The starting design is a helical minibinder of 63 residues that lays its first helix across an Imm33 domain-containing immunity protein from Actinomycetes.

Target sequence: MITFINNAGAAIVSRKIVERTGNIKWMIRDVPLAPQDSGWRVLSDRDTAEYLDDPKNMTVVDFNELCNLEPACIGIYDLPIGSDIQLVVEPDRRRRWFDNKTEKEISFR

Starting design: MRLTKRQLKSAIYAAAVLLPGEGDADELADIADEAVKRRTDEEARKIVRESKDVDDFRRRVRS

Predicted complex (target, then binder):
């Protein structure tokens, strides 16, 4: 695993993402619940309400593992607690982040 | 899609898994569910954040 962010902490992630049966779609930054918790909660494009009803279908991973799977996660790590965003992967493979509260694209430039 | 209580339950479960001590996954999932029932979100978060280990978490939720 390549470390992109020193001391990034852990994220709580849908198992479908770790198992590669679903792709990163939604990320929400909640208040950390442990010293090692970054606050990030990450859902896949294949998660149903029924699947998410069982908390065992969410698992803990180092945030850098998310960055290795999807480098677009590097740029959003520092977004504040309360952030609620979604990832859109275009047909040409460009990654765009959208803020779900404003419904606008998040610009890093 | 309802993201508030379900996500909180999953986050509390995951935090409990990180606590020192041994806990059965099914038991911890049940305790996480109990933690969010009839409590405010902040009360449930405080319980897991202040717990020293799995036994302490179990006691605080069920006391």
């Amino acid at each position: 695993m390549i470390t992109f962010i020193n001391n990034a902490g852990a994220a709580i992630v849908s198992r479908k993402i770790v198992e590669r049966t679903g792709n990163i779609k939604w990320m929400i930054r909640d208040v950390p619940l442990a010293p090692q918790d970054s606050g990030w909660r990450v859902l896949s494009d294949r998660d149903t309400a029924e699947y998410l009803d069982d908390p065992k279908n969410m698992t803990v991973v180092d945030f850098n593992e998310l960055c290795n799977l999807e480098p677009a996660c590097i740029g959003i790590y520092d977004l504040p607690i309360g952030s609620d965003i979604q990832l859109v992967v275009e047909p040409d493979r460009r990654r765009r982040w959208f803020d779900n509260k404003t419904e606008k694209e998040i610009s890093f430039r | 899609m309802r993201l508030t209580k379900r996500q909180l339950k999953s986050a509390i479960y995951a935090a409990a898994v990180l606590l020192p001590g041994e806990g059965d996954a099914d038991e911890l999932a049940d305790i996480a569910d109990e933690a969010v029932k009839r409590r405010t979100d902040e009360e449930a978060r405080k319980i897991v954040r202040e717990s020293k280990d799995v036994d302490d978490f179990r006691r605080r939720v069920r006391s």

Helix 1 meets target residues including Ile12, Arg41, Asp53, Pro55 and Val60. Helix 2 sits by the target's Pro55 and Lys56, and helix 3 by its Asp30 and Leu33. All structures and effects described here come from computation, not experiment. Each candidate is built on the best design so far, called the working design, and compared with it.

Problem: What does L18V, in helix 1, do?

Solution: Computed binding goes down. Leu18 rests against the target's Gln36 and Val60, whereas the valine candidate has no reliable pose. The shorter side chain may not reach these partners, and valine also suits a helix less well. Leu18 stays.

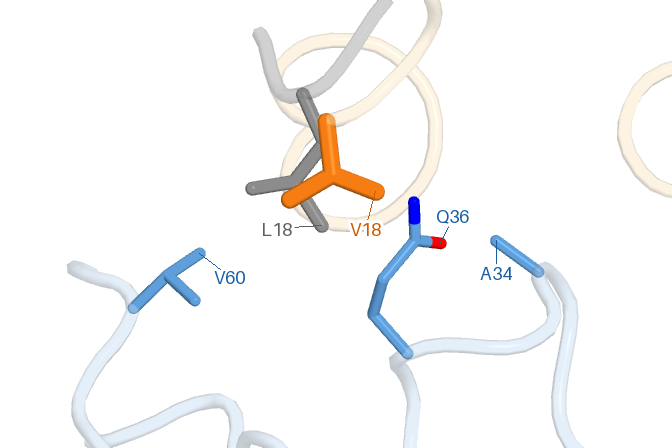
L18V is shown near target Ala34, Gln36 and Val60, with the old side chain gray, the new one orange and target residues blue. In every panel, a dashed line is a polar contact in that particular model; the text counts only contacts that most of the models share.

Problem: How does S10L, in the middle of helix 1, fare?

Solution: It underperforms in silico. Ser10 lies against the target's Pro55 and Met58, and with leucine the binder cannot be placed confidently. Space here may be too limited for a larger side chain.

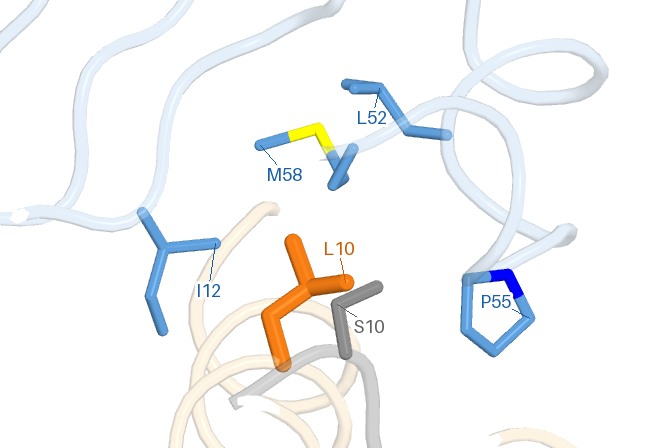
S10L is shown with target Ile12, Leu52, Pro55 and Met58.

Problem: What about an aromatic ring at the same position, S10F?

Solution: This candidate is also predicted to bind worse. No dependable arrangement replaces serine's fit against target Pro55 and Met58, which is again consistent with crowding. Ser10 is kept.

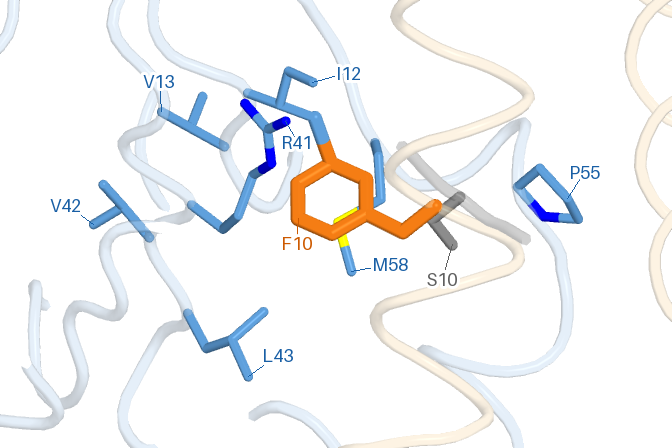
S10F is shown among target residues including Ile12, Arg41, Pro55 and Met58.

Problem: What follows from A11W, one step along the helix?

Solution: The modelled interaction gets stronger. Ala11 touches only the target's Arg41, while Trp11 reaches Ile12 and Met58 as well. Its broad ring probably covers nonpolar surface that a methyl group leaves open. Elsewhere, binder Leu3, Gln7 and Lys9 gain packing, and Arg6 loses its contacts with target Ala49 and Leu52. A11W joins the working design.

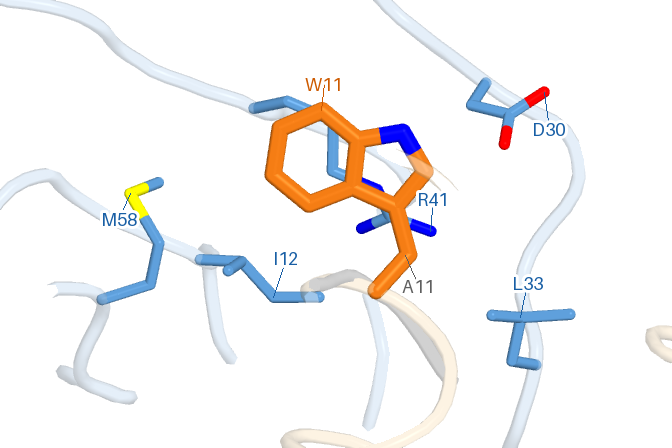
A11W is shown with target Ile12, Asp30, Leu33, Arg41 and Met58.

Problem: How does A15W, a helical turn further on, compare?

Solution: It outperforms the working design in silico. Ala15 meets only the target's Leu33. Trp15 keeps that contact, spreads over target Ala10, Ile12, Ala34, Gln36, Asp37 and Val60, and hydrogen-bonds to Asp37. The wider coverage plausibly explains the gain, perhaps helped by a new hydrogen bond from binder Arg49 to the backbone of target Pro32. A15W is carried forward.

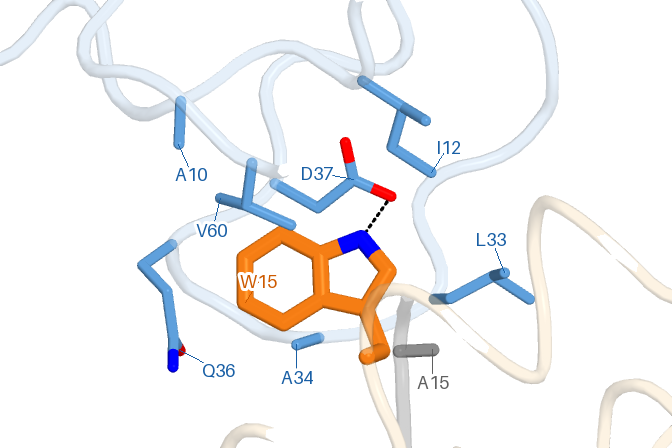
A15W is shown among target residues including Ile12, Leu33, Gln36, Asp37 and Val60.

Problem: What is the effect of R2M+R6K+Y13R, spanning the opening loop and helix 1?

Solution: Computed binding goes down sharply, and the pose becomes uncertain. Beforehand, Arg2 only grazes target Trp26, Arg6 forms a salt bridge with target Asp53, and Tyr13 lies on target Pro55 and Lys56. Trading that ring for a positive charge beside a lysine could be costly, but the three changes cannot be separated. None is kept.

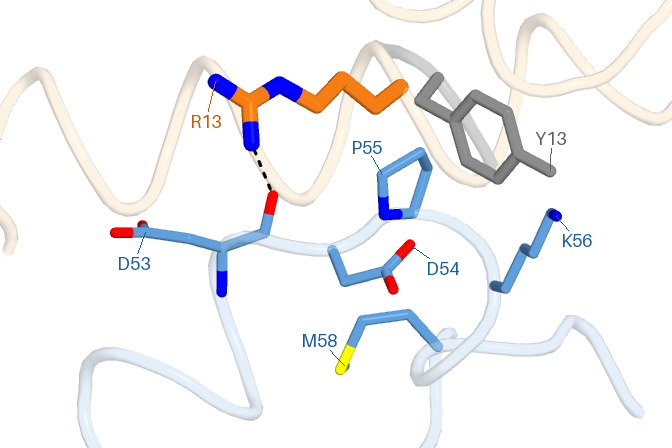
Y13R is shown with target Asp53, Asp54, Pro55, Lys56 and Met58.

Problem: What happens with W15A+V17L+T40S, two changes in helix 1 and one in a loop?

Solution: The candidate is predicted to bind far better. Position 15 gives up its broad patch and again touches only target Leu33. Leu17 just brushes target Thr59, where Val17 had no lasting contact, and position 40 has no steady partner before or after. The contacts do not explain the gain. Leucine may stabilize the helix better than valine, but no single change can be credited. All three enter the working design.

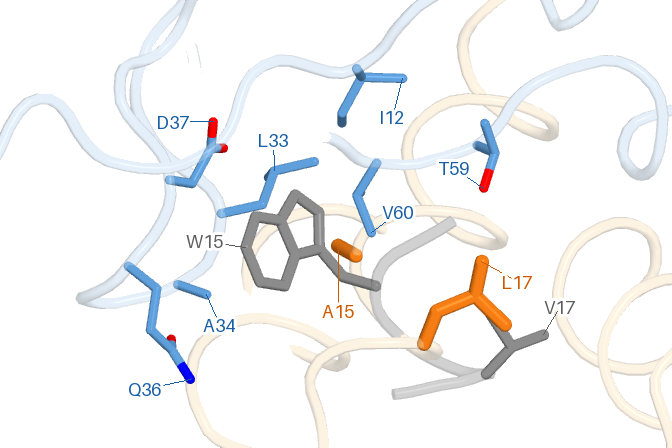
W15A and V17L are shown with target residues including Leu33, Gln36, Asp37, Thr59 and Val60.

Problem: How does K9R+L18F+D26H, across helices 1 and 2, perform?

Solution: The modelled interaction gets weaker. Arg9 keeps lysine's salt bridge and backbone hydrogen bond to target Asp53 but loses its packing against Pro55. Phe18 adds target Ala10 and Ala34 to leucine's partners. His26 hardly reaches target Lys56, with which Asp26 forms a salt bridge. The lost charge pair and proline contact may outweigh the added packing, and the set is dropped.

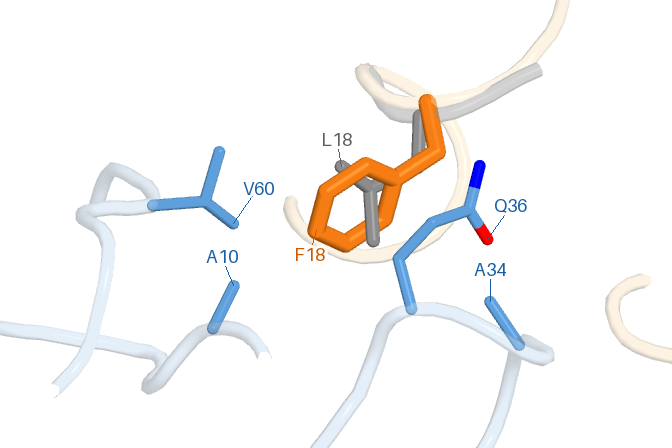
L18F is shown with target Ala10, Ala34, Gln36 and Val60.

Problem: What does S10I+W11I+L19R, in helix 1 and the following loop, do?

Solution: It underperforms badly in silico, with no trustworthy pose. In the working design, Ser10 touches target Pro55 and hydrogen-bonds to the backbone of Leu52, while Trp11 now covers target Ile12, Ile28, Asp30 and Arg41. Isoleucine offers neither a hydroxyl nor a broad ring. Since Leu19 has no steady target contact, the helix changes are the likelier causes, though neither is isolated.

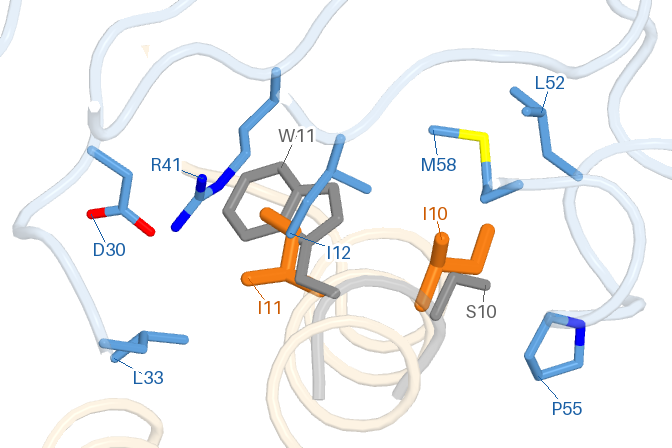
W11I and S10I are shown with target residues including Ile12, Asp30, Arg41, Leu52 and Pro55.

Problem: How does the design respond to R45Y, in helix 3?

Solution: Computed binding falls steeply. Arg45 pairs with the target's Asp30 and leans on Leu33, while the tyrosine candidate has no reliable placement. Tyrosine could supply packing but carries no positive charge, so the missing salt bridge is a likely cause.

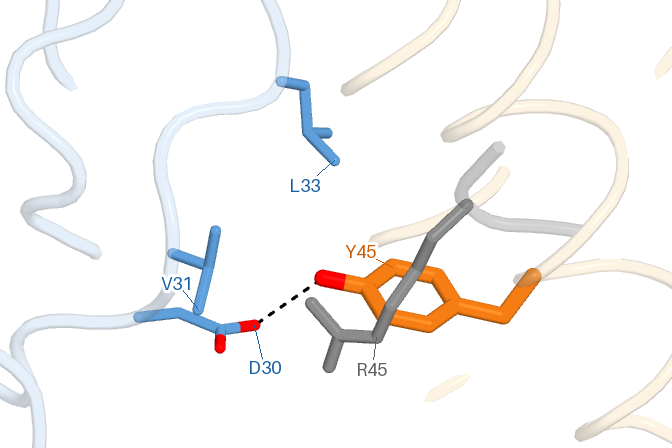
R45Y is shown with target Asp30, Val31 and Leu33.

Problem: And what of a small polar residue there, R45N?

Solution: It too is predicted to bind far worse, with an uncertain pose. Asparagine is neutral and probably too short to span target Asp30 and Leu33. Both replacements suggest that arginine's charge and reach matter, and Arg45 stays.

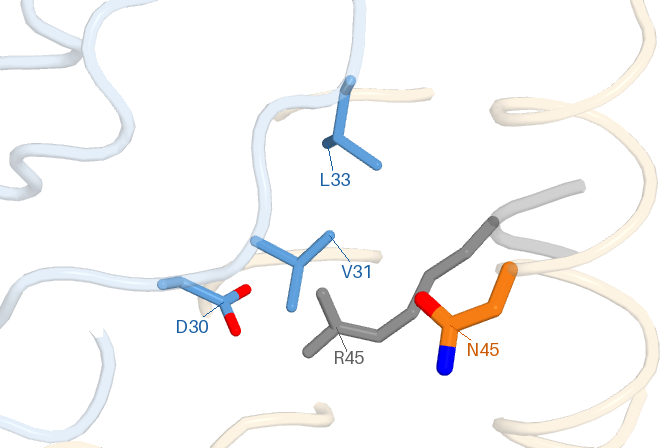
R45N is laid onto the earlier design's pose beside target Asp30, Val31 and Leu33.

Problem: What comes of A14W, in helix 1?

Solution: The modelled interaction gets much weaker. Ala14 sits against the target's Ile12, and no convincing complex emerges with tryptophan. The helix probably approaches too closely here to admit a large ring, so alanine is retained.

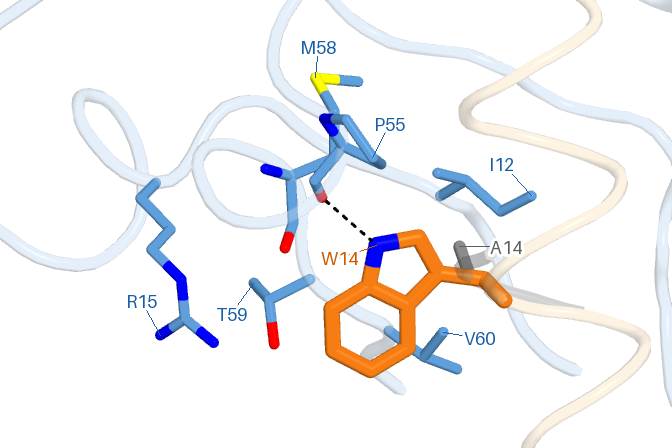
A14W is shown among target residues including Ile12, Pro55, Met58 and Val60.

Problem: How does Y13L, at the neighboring position, turn out?

Solution: It underperforms by a wide margin in silico. Tyr13 covers the target's Pro55 and Lys56, whereas the leucine candidate cannot be positioned reliably. Aromatic rings often stack well on proline, and a nonpolar side chain without that flat face may be a poor substitute.

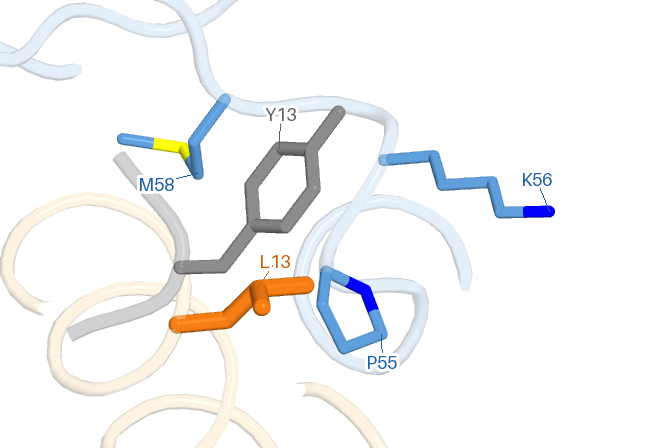
Y13L is shown with target Pro55, Lys56 and Met58.

Problem: What results from L3I+R6I+Y13E, in the opening loop and helix 1?

Solution: Computed binding goes far down, leaving no dependable pose. The changes reshape Leu3, which nestles against target Ile28 and Leu43, remove the charge with which Arg6 pairs to target Asp53, and take away the Tyr13 ring. Glutamate could in principle pair with target Lys56, but it does not rescue this combination. Each change's share of the loss is unknown.

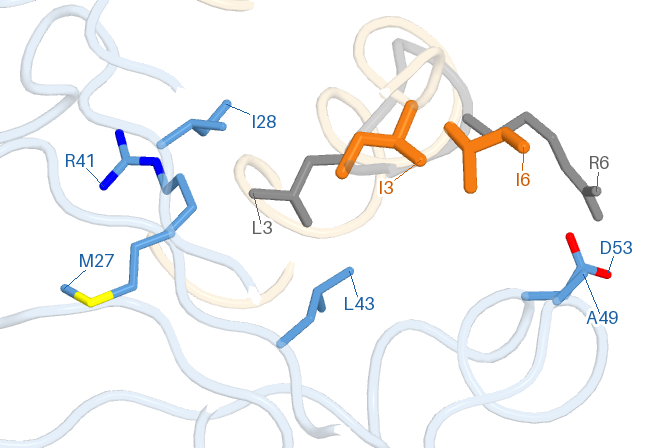
L3I and R6I are laid onto the earlier design's pose near target residues including Ile28, Leu43, Ala49 and Asp53.

Problem: How does S10V+W11L+L18F, all in helix 1, compare?

Solution: It is predicted to bind much worse. Val10 touches target Asp53 and Pro55 but lacks serine's hydrogen bond. Leu11 meets target Arg41 and Met58, giving up Ile12, Ile28 and Asp30. Phe18 packs more widely than leucine and adds a backbone hydrogen bond with target Gln36. Meanwhile, binder Leu3 loses its packing and Lys9 its hydrogen bond to target Asp53. Gains at one end of the helix apparently cannot offset the losses toward the other.

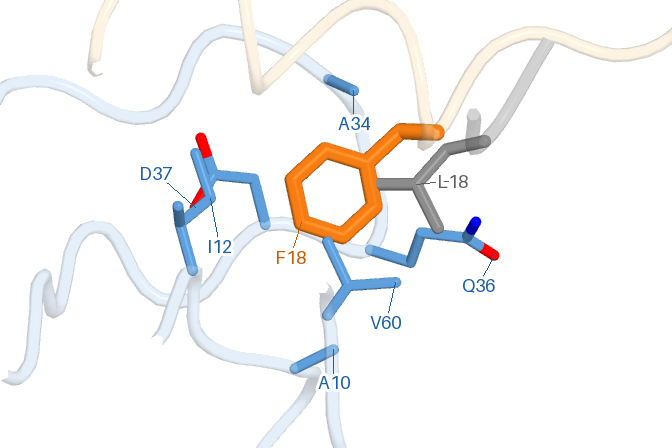
L18F is shown with target Ala10, Ile12, Ala34, Gln36, Asp37 and Val60.

Problem: What does V48S, in helix 3, do?

Solution: The modelled interaction weakens greatly, and the binder's placement becomes doubtful. Val48 joins Arg45, Arg49 and Ala15 around the target's Leu33. A small polar serine probably leaves that nonpolar side chain poorly covered. Val48 stays.

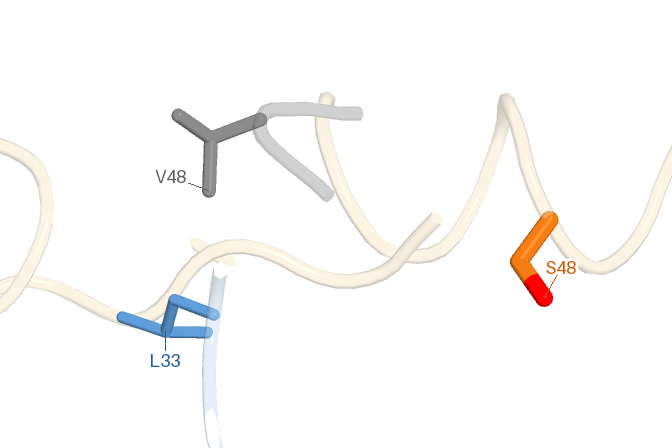
V48S is laid onto the earlier design's pose next to target Leu33.

Problem: How does Y13Q, a polar amide in helix 1, fare?

Solution: Computed binding drops a long way. Tyrosine's contacts with target Pro55 and Lys56 give way to an unreliable pose. Glutamine can form hydrogen bonds but, like leucine, has no ring, which supports the inference that the aromatic face is what counts. Tyr13 is kept.

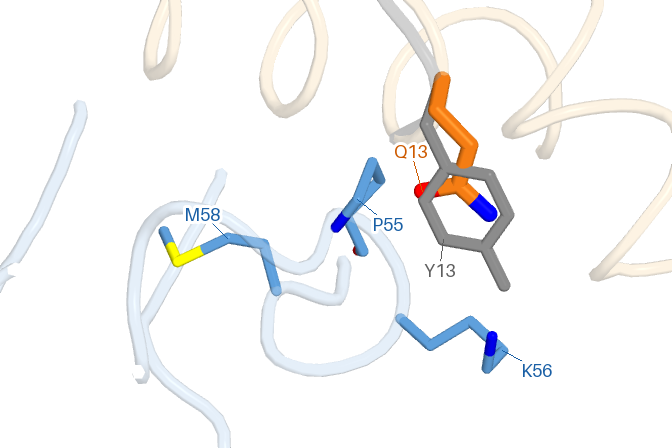
Y13Q is shown with target Pro55, Lys56 and Met58.

The best design overall is the start with A11W+V17L+T40S, position 15 having returned to alanine. It is predicted to bind far better than the starting design, and its interface is modelled with confidence.

Final design: MRLTKRQLKSWIYAAALLLPGEGDADELADIADEAVKRRSDEEARKIVRESKDVDDFRRRVRS

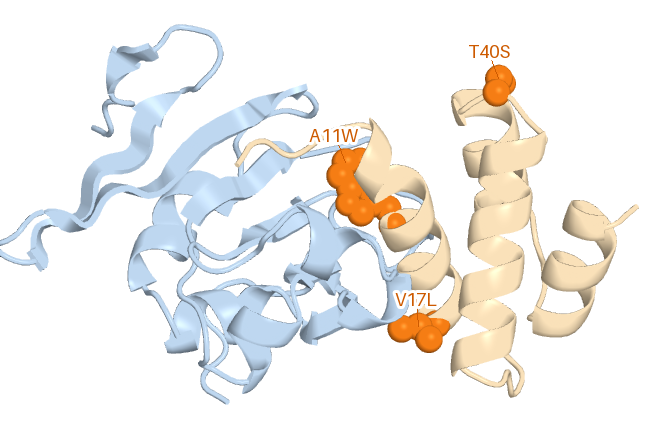
The final complex is shown with the target pale blue, the binder pale orange and the side chains that differ from the start as orange spheres.

Against this target, the predictions favor a first helix that sets aromatic side chains beside small ones. Binder Trp11 covers the patch around target Ile12 and Arg41, and Tyr13 lies over target Pro55 and Lys56, while Ser10 and Ala14 occupy what appear to be tight spaces. At binder position 18, leucine is preferred to valine against target Gln36 and Val60. Position 15 is more permissive: tryptophan helps as a single change, yet the best design has alanine, alongside Leu17 and Ser40, whose separate effects are unknown.

Around that helix, the favored design matches the target's charges, with binder Arg45 facing Asp30, Arg6 and Lys9 facing Asp53, and Asp26 facing Lys56. Of these, only Arg45 is tested on its own. Nonpolar Val48 helps enclose the target's Leu33. The predictions argue against added bulk at binder positions 10 and 14, removing the ring at 11 or 13, a neutral residue at 45 and a small polar one at 48.